# Reading a Minibinder Interface on Glutathione S-Transferase, Swap by Swap

The target is glutathione S-transferase from Albimonas, possibly one domain of it, and the binder is an 83-residue minibinder.

Target: MMKLRHAAASPFVRKVMVLLHETGQLEKVELENGSTSPLDPNPGNLAVNPLGKIPCLVTEAGAPIYDSRVITRYLDTLHEGTRLYPEGEALWPALVMEATGDAMMEAGVGIIYERRLREEAKRSEAWMAAQRGKIAQAMDKLESARFPEALDMGQVSVACALGYLDFRFPEWDWRSGRGSLAAWAKRMERRASFQSTAPA

Starting binder: SNEELDAEDDALERRLKRELAAARASADADPLEIRRLKVELRRVYLRRDLRREGLSPEKIRKIVDVQYPEVDSPDGKADLLNQ

Backbone model:
Amino acid sequence: MMKLRHAAASPFVRKVMVLLHETGQLEKVELENGSTSPLDPNPGNLAVNPLGKIPCLVTEAGAPIYDSRVITRYLDTLHEGTRLYPEGEALWPALVMEATGDAMMEAGVGIIYERRLREEAKRSEAWMAAQRGKIAQAMDKLESARFPEALDMGQVSVACALGYLDFRFPEWDWRSGRGSLAAWAKRMERRASFQSTAPA
Amino acid sequence: SNEELDAEDDALERRLKRELAAARASADADPLEIRRLKVELRRVYLRRDLRREGLSPEKIRKIVDVQYPEVDSPDGKADLLNQ
């Protein structure tokens, strides 16, 4: 039985969960509560990842695998269905899109840490605005992107990032002016895997 | 049986959606009650999906309780503070 260090609010954990749903591998994984803070790391996470971050997977052989990108690559080798990491030339655009979604999530998580963990007098509005600017630039590029018809991990990553924005930044009107991205995100959110993994 | 569990969850989903709509329309809307209703609805969706995937009731319960702990439990309140 594989074990996954998990928290529902983590968009990176959601990437792994979406893959597990889409590939039918949930019965092979035990979820363990990995809720954590940069200022108060969960000891259970530290026992398997020296950086204390989630997600972290422990294989049946007892090997730790992290971060989310490595975990999803590993799990995608373990099922007989259509791979979410495509083969051939289609791989590279999928990896770039995964990196794009991951970076959007990183920027969003960083803003949340600044707003919640930094003393109010020491918070940098300029730094948070720069992080929000990165996310906005990524979404502007994604508005003109072609999304493959077959689901891939690039699409999963971007959809998790957009769901994280809705969860943590509901006051951000990212859909205004981005009708193509908004329509695509709506279709992604209708998938059972996304309905079953909404952040909380 | 799975048919009975699906029927119970279908009825629960309809009730939760009505309650959530009413809570959102209320001038005195309680944010904690809205969160509780949302979490319960997410638990319904997850249970239904896992039943379609063929997981046992015990495995479903374990996954659901880790992923979406009930709001009035110690784990449910902790989700708001450090993620």

Every structure and every effect on binding described here comes from computation, and none has been measured at the bench.

## 1. Glu53→Ala + Lys59→Leu

In the starting design, the first template, Glu53 on the binder's helix 2 hydrogen-bonds to the target's His21. Lys59, on helix 3, packs against the target's Glu27 and hydrogen-bonds to the backbone of Val29. This mutant changes both. The combined effect on binding is predicted to be neutral, so the template stays. Ala53 has no steady partner, as expected of a side chain too small and nonpolar to replace the hydrogen bond. Leu59 still packs on Glu27 but loses the bond to Val29. Small gains elsewhere, such as Val39 against Ala200, may compensate.

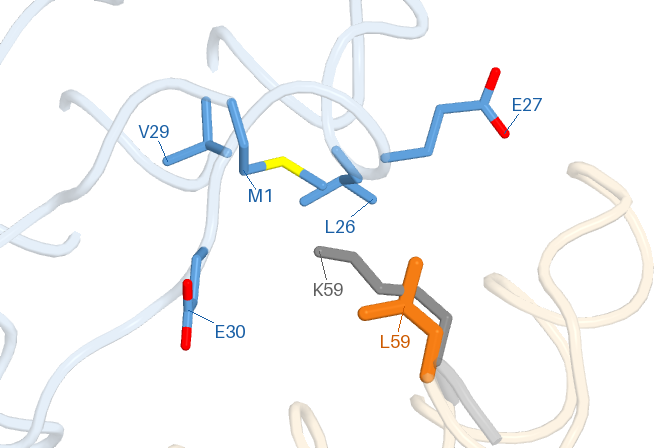
Lys59→Leu in close-up, with the old side chain gray, the new one orange, and target residues including Glu27 and Val29 blue. Dashes in these pictures mark polar contacts in a single prediction; a bond that most other predictions lack is treated as absent in the text.

## 2. Lys59→Arg + Val66→Gln

Lys59 is swapped again, now for another positively charged residue, together with Val66, a helix 3 residue that packs on the target's Leu31. The pair is predicted to leave the binder's hold on the target much looser than the template's, which is kept. The model offers no placement reliable enough to read new contacts from. Polar glutamine is probably a poor match for greasy Leu31, but with two swaps made together the blame can't be assigned.

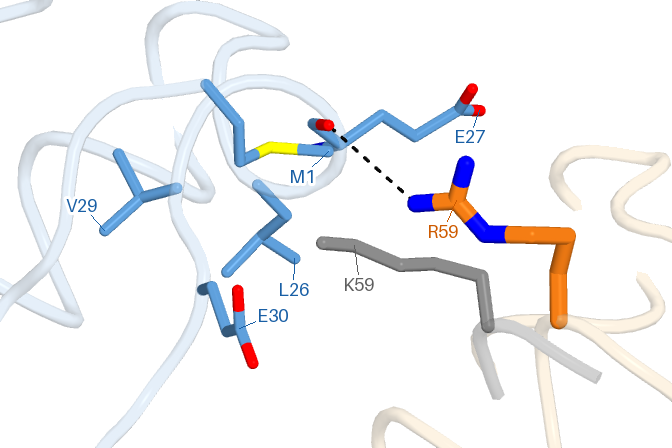
Lys59→Arg in close-up, near the target's Glu27 and Val29.

## 3. Lys59→Arg + Leu80→Glu

The arginine at 59 returns, this time with a change on helix 4, where Leu80 makes only marginal contact with the target's Arg116. In the model, this mutant engages the target about as strongly as the template does, and the template stays. Arg59 packs on Met1 and hydrogen-bonds to the backbone of Leu26 and Val29. Glu80 forms a salt bridge with Arg116, a natural pairing of opposite charges, and its backbone hydrogen-bonds to Arg168. These extra polar contacts bring no predicted net gain.

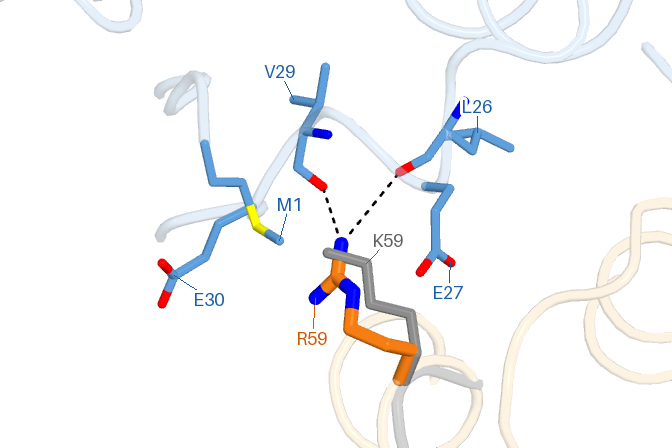
Lys59→Arg in close-up, near the target's Met1, Leu26 and Val29.

## 4. Tyr68→Trp

Tyr68 sits in a loop after helix 3. It packs on the target's Ala8, Ala198 and Ala200 and hydrogen-bonds to the backbone of Ser196 and Ala198. Tryptophan keeps the aromatic character but is larger. Examined for binding, the mutant is predicted to suffer a large loss relative to the template, which stays. No dependable pose emerges, so the contacts can't explain the drop. The extra bulk may be hard to fit here.

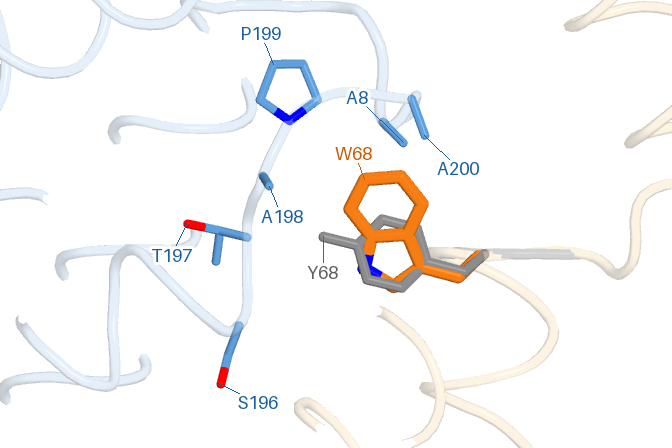
Tyr68→Trp, laid onto the earlier design's pose, near the target's Ala8, Ala198 and Ala200.

## 5. Lys59→Arg

Here the arginine swap stands alone, replacing the lysine that packs on Glu27 and bonds to the backbone of Val29. The predicted annotation is affinity-reducing, and the template remains. Arg59 keeps the bond to Val29 but packs on Met1 rather than Glu27. Nearby, Lys62 gains a salt bridge with the target's Glu30, while Ile63 loses its packing on Leu31. That lost greasy contact may account for part of the cost. Positive charge alone evidently doesn't make arginine equivalent to lysine here.

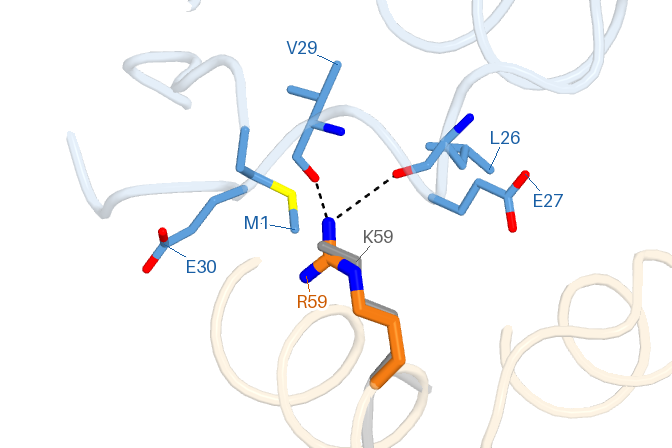
Lys59→Arg as a single swap, near the target's Met1, Glu27 and Val29.

## 6. Glu53→Gln

Glu53 on helix 2 holds the target's His21 through a hydrogen bond. Glutamine is almost the same size but carries no charge. With this swap, the predicted association with the target seems to improve by a large margin, so Gln53 is carried forward into a new template. The listed contact is unchanged: Gln53 also hydrogen-bonds to His21. The contacts therefore don't explain the size of the gain, though a neutral polar side chain may simply suit this spot better than a charged one.

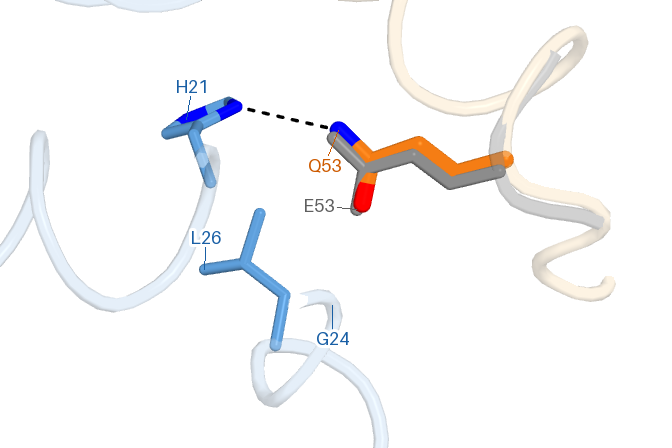
Glu53→Gln in close-up, near the target's His21.

## 7. Leu81→Phe

Leu81, on helix 4, packs on the target's Ala7, Ala9 and Ser35. Phenylalanine is also greasy, but bigger and aromatic. The effect on binding is predicted to be neutral, and the template stays. Phe81 drops the old contacts and only grazes Thr36 and Tyr113, while a salt bridge between the binder's Asp79 and the target's Arg116 disappears. That so much can change at no predicted cost suggests these contacts contribute little.

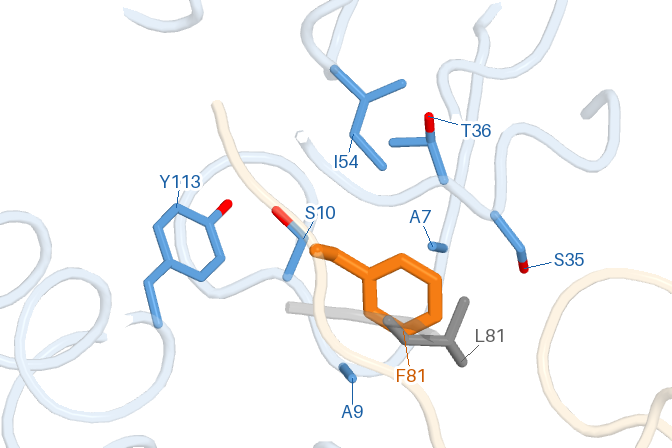
Leu81→Phe, with the old binder laid onto the new pose, near the target's Ala9, Thr36 and Tyr113.

## 8. Tyr68→Gln

Back at loop residue Tyr68, which in this template packs on Ala8, Ala198 and Ala200 and hydrogen-bonds to the backbone of Ala198, the new side chain is polar and has no ring. The swap is predicted to leave the hold on the target far looser than before, and the template stays. Again the model gives no trustworthy pose. Glutamine can still form hydrogen bonds, so the missing aromatic surface is a plausible reason for the loss.

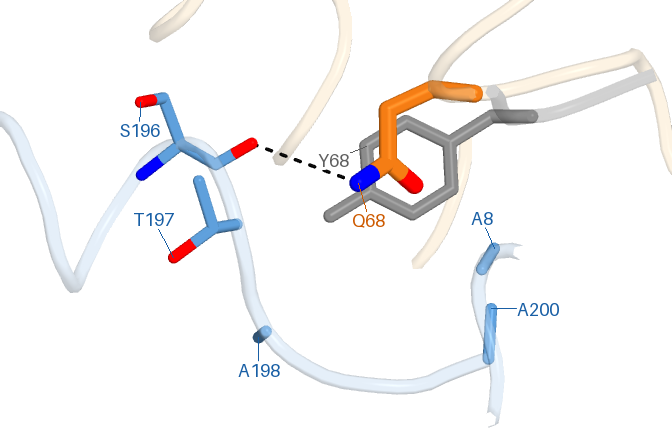
Tyr68→Gln in close-up, near the target's Ala8, Ala198 and Ala200.

## 9. Leu81→Ile

Leu81 packs on Ala7, Ala9 and Ser35, and isoleucine is an equally greasy residue with a different shape. By prediction, the mutant engages the target as strongly as the template, which is retained. Ile81 moves to a new set of neighbors: Ile112, Tyr113 and Arg116. The backbone hydrogen bond from the binder's Asn82 to Tyr113 is lost. The gains and losses appear to balance.

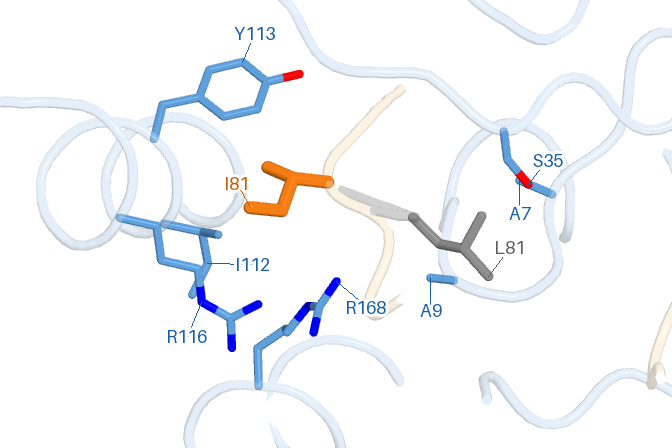
Leu81→Ile in close-up, near the target's Ile112, Tyr113 and Arg116.

## 10. Val66→Ala + Leu80→Phe

Val66 on helix 3 packs on the target's Leu31 and Glu32, while Leu80 on helix 4 merely brushes Ser35, Thr36 and Ser37. This mutant shrinks the first and enlarges the second. The predicted result is a large loss relative to the template, which stays. Ala66 keeps Leu31 but not Glu32, Phe80 packs on Arg116, and Ile63 lets go of Leu31. Less greasy surface around Leu31 may be the problem, though the paired swaps can't be separated.

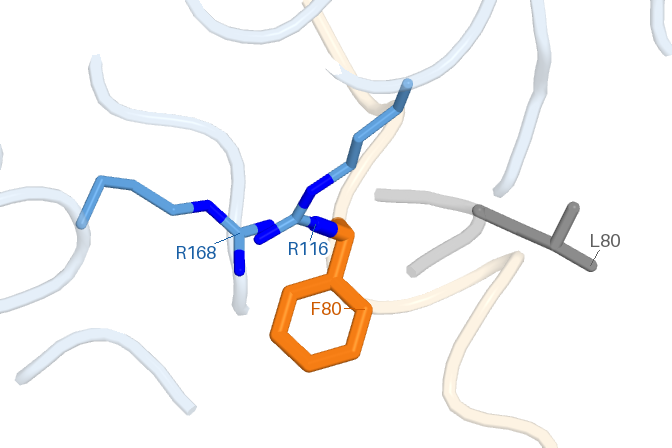
Leu80→Phe, with the old binder laid onto the new pose, near the target's Arg116 and Arg168.

## 11. Ile63→Leu

Ile63, on helix 3, packs on the target's Leu31. Leucine has the same size and greasiness, but branches differently. The predicted annotation is affinity-reducing, and the template is kept. Leu63 still packs on Leu31, so the direct contact doesn't explain the loss. Farther away, Asp79 loses its salt bridge with Arg116 and Asn82 its backbone bond to Tyr113, but both losses also occurred separately in neutral mutants. The cause remains open.

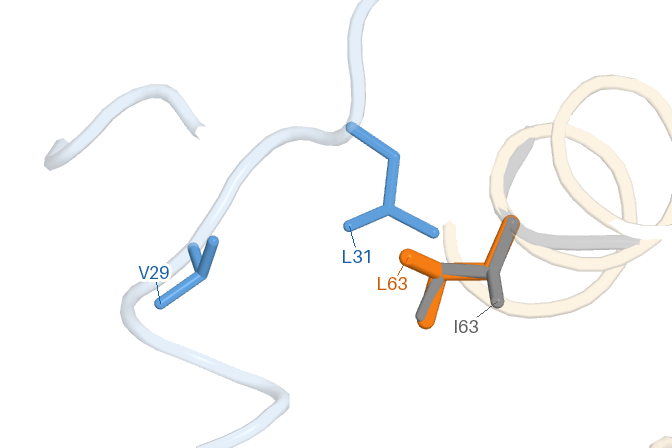
Ile63→Leu in close-up, near the target's Val29 and Leu31.

## 12. Leu55→His + Leu81→Glu

Leu55, in the loop before helix 3, lightly touches the target's Leu26 and Glu27. Leu81 packs on Ala7, Ala9 and Ser35. With both replaced, the predicted association seems to deteriorate sharply, and the template stays. Yet the new side chains are busy: His55 packs on Leu26 and Glu27 and hydrogen-bonds to Glu27, while Glu81 forms a salt bridge with Arg168. Asp49 loses its hydrogen bond to His21, a possible part of the cost. Neither swap can be singled out.

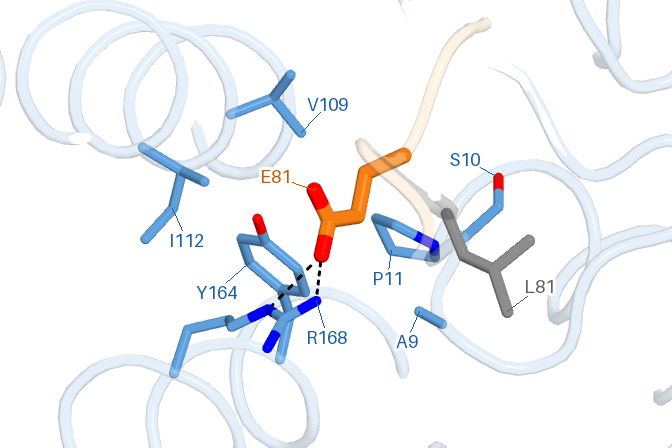
Leu81→Glu, with the old binder laid onto the new pose, near the target's Ala9, Tyr164 and Arg168.

## 13. Leu81→Arg

At the same helix 4 position, Leu81 gives way to a long, positively charged residue. The predicted effect on binding is neutral, leaving the template in place. Arg81 packs on the target's Ser35 and Thr36 and pairs backbone to backbone with Thr36. Asn82 and Gln83 pick up hydrogen bonds to Ser35 and Ser10, while Asp79 loses Arg116 and Tyr68 loses Ala8. A position that accepts both greasy and charged residues is probably not a tight pocket.

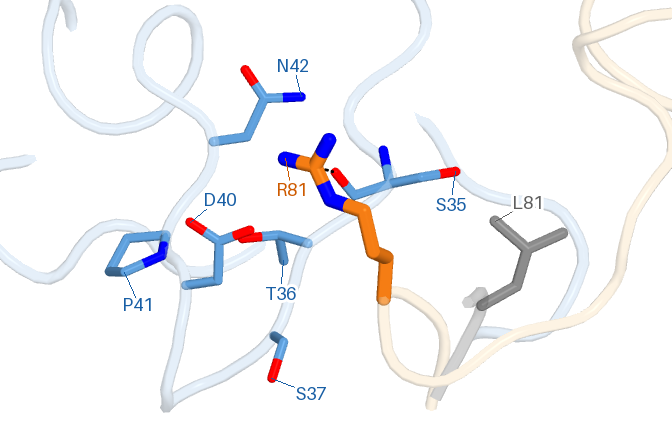
Leu81→Arg, with the old binder laid onto the new pose, near the target's Ser35 and Thr36.

## 14. Asp6→Asn + Asp79→Leu

Asp6, on helix 1, has no steady contact with the target. Asp79, on helix 4, forms a salt bridge with the target's Arg116. Both lose their negative charge in this mutant. The pair is predicted to leave the hold on the target tighter than the template's, so both swaps are carried forward. The pose shifts: Leu79 packs on Ala200, and Gln83 gains a backbone hydrogen bond to Arg116. Asn6 still touches nothing. Greasy packing at 79 may help, but the gain belongs to the pair.

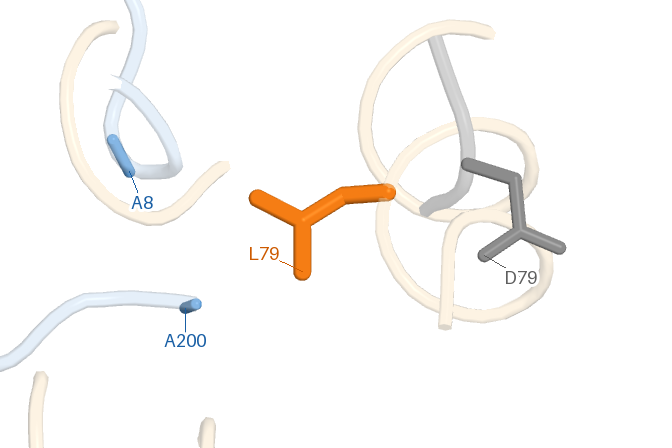
Asp79→Leu, with the old binder laid onto the new pose, near the target's Ala8 and Ala200.

## 15. Leu46→Thr + Lys59→Arg

Leu46, on helix 2, packs on the target's Ser196, and Lys59 holds Glu27 and the backbone of Val29. In the model, this double mutant engages the target far less strongly than the template, which stays. Thr46 keeps Ser196 and adds a hydrogen bond to its backbone, and Arg59 packs on Met1. However, Asp49 lets go of Ser196 and Gln53 loses His21. Those lost polar contacts plausibly matter, whichever swap caused them.

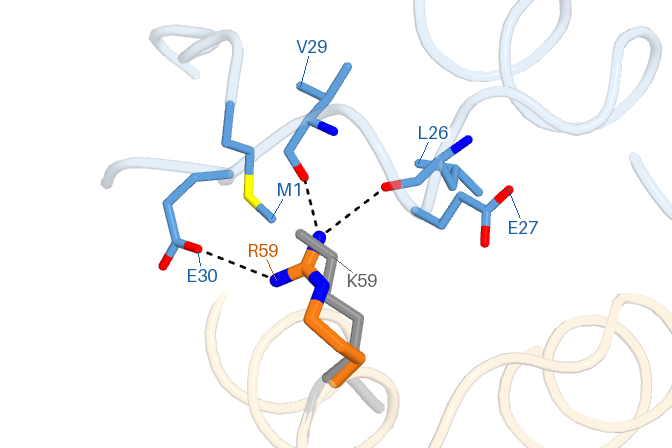
Lys59→Arg in close-up, near the target's Met1, Leu26 and Val29.

## 16. Tyr68→Trp

The tryptophan swap is repeated on the newer template, where Tyr68 packs on Ala200 and hydrogen-bonds to the backbone of Ala198. The predicted result is again a large loss, and the template stays. This time the pose is readable. Trp68 packs on Ala8, Ala198, Pro199 and Ala200 and bonds to the backbone of Ser196, so it touches more than tyrosine did. Meanwhile Asp49 loses packing on Ser196 and Leu79 loses Ala200. The larger ring may disturb its neighbors.

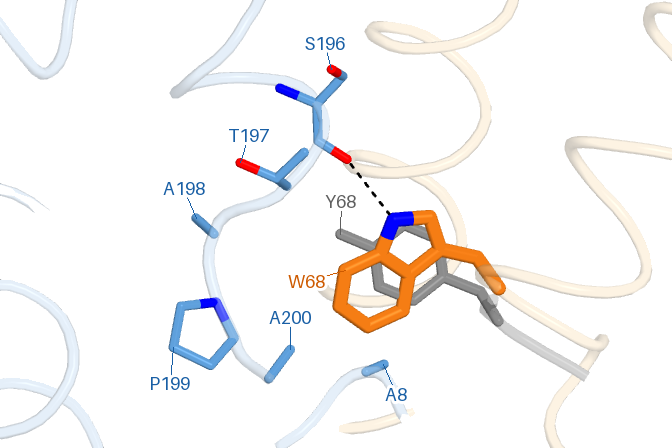
Tyr68→Trp in close-up, near the target's Ala8, Ser196, Pro199 and Ala200.

## 17. Leu46→Thr + Pro57→Glu

Threonine again replaces Leu46, the Ser196 neighbor, now alongside Pro57, a helix 3 residue with no steady target contact. The predicted annotation is strongly affinity-reducing, and the template stays. Thr46 still packs on Ser196, and Glu57 touches nothing. Asp49 loses packing on Ser196, and Val66 loses Glu32. Smaller, more polar threonine may fill the space less well than leucine, but this pair doesn't isolate it.

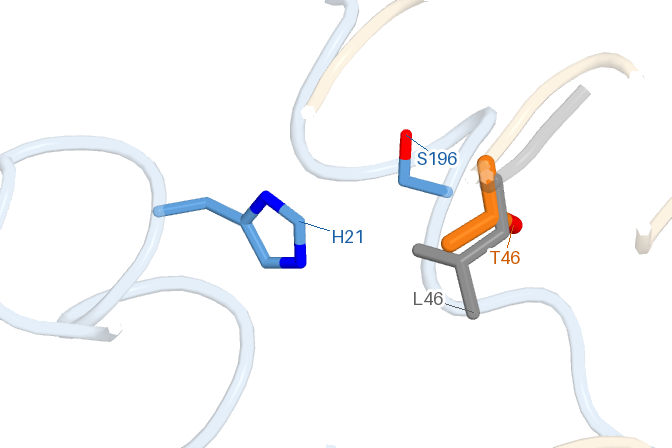
Leu46→Thr in close-up, near the target's His21 and Ser196.

## 18. Gln67→His

Gln67, on helix 3, packs on the target's His6 and hydrogen-bonds to the backbone of Ser196. Histidine is polar too, but carries a ring. With this swap, the predicted association seems to deteriorate badly, so the template stands. His67 hydrogen-bonds to His6 and packs on His6, Met17 and Thr197, but the bond to Ser196 is gone. Losing it is a likely contributor, since the new contacts evidently don't make up for it.

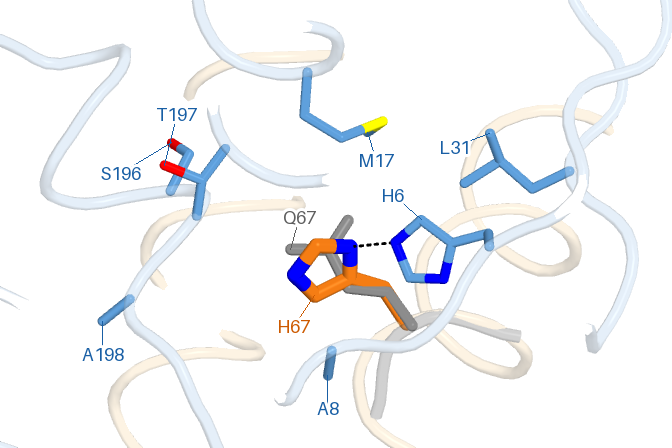
Gln67→His in close-up, near the target's His6, Met17, Ser196 and Thr197.

The overall best is therefore the template from Asp6→Asn + Asp79→Leu, which also carries Glu53→Gln. Its binding is predicted to be far better than the starting design's.

Final binder: SNEELNAEDDALERRLKRELAAARASADADPLEIRRLKVELRRVYLRRDLRRQGLSPEKIRKIVDVQYPEVDSPDGKALLLNQ

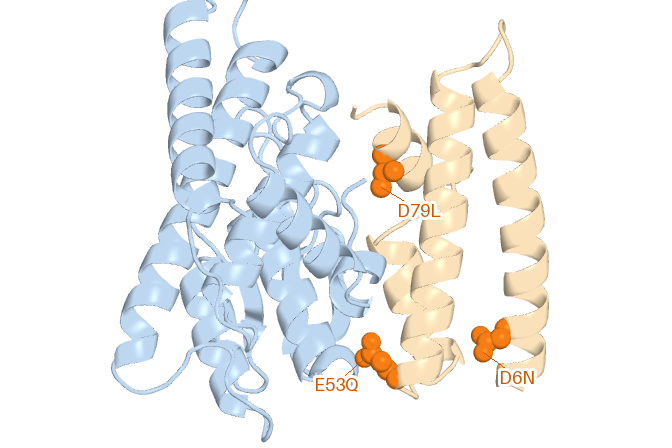
The whole final complex, with the target pale blue, the binder pale orange, and the side chains that differ from the start shown as orange spheres.

## What this target wants from a binder

The predictions favor a neutral, hydrogen-bonding side chain at 53, facing the target's His21: glutamine there gives the clearest single-swap gain. Next to it, Asp49 reaches both His21 and Ser196 and is worth preserving.

Tyrosine is favored at 68, against the target's alanine-rich end. Tryptophan and glutamine both fare far worse, so neither more bulk nor polarity alone is enough. At 67, glutamine is favored for its reach to the backbone of Ser196, and histidine is best avoided.

Along helix 3, the target's Leu31 calls for greasy partners. Isoleucine is preferred to leucine at 63, and valine is the safer choice at 66, where both replacements were tested only in pairs. Lysine at 59 is preferred to arginine, which is worse alone, though neutral alongside Leu80→Glu. Leucine at 46 also looks worth keeping, with the doubt that threonine was never tried by itself.

Helix 4 is more forgiving. Position 81 accepts phenylalanine, isoleucine or arginine without predicted change, while glutamate was tried only in a losing pair. Leucine at 79 can pack on Ala200, but its benefit is tied to Asp6→Asn.

The broader lesson is to avoid counting contacts as if each were a gain. Several mutants touch more of the target and are still predicted to bind worse, often when neighboring residues lose their hold.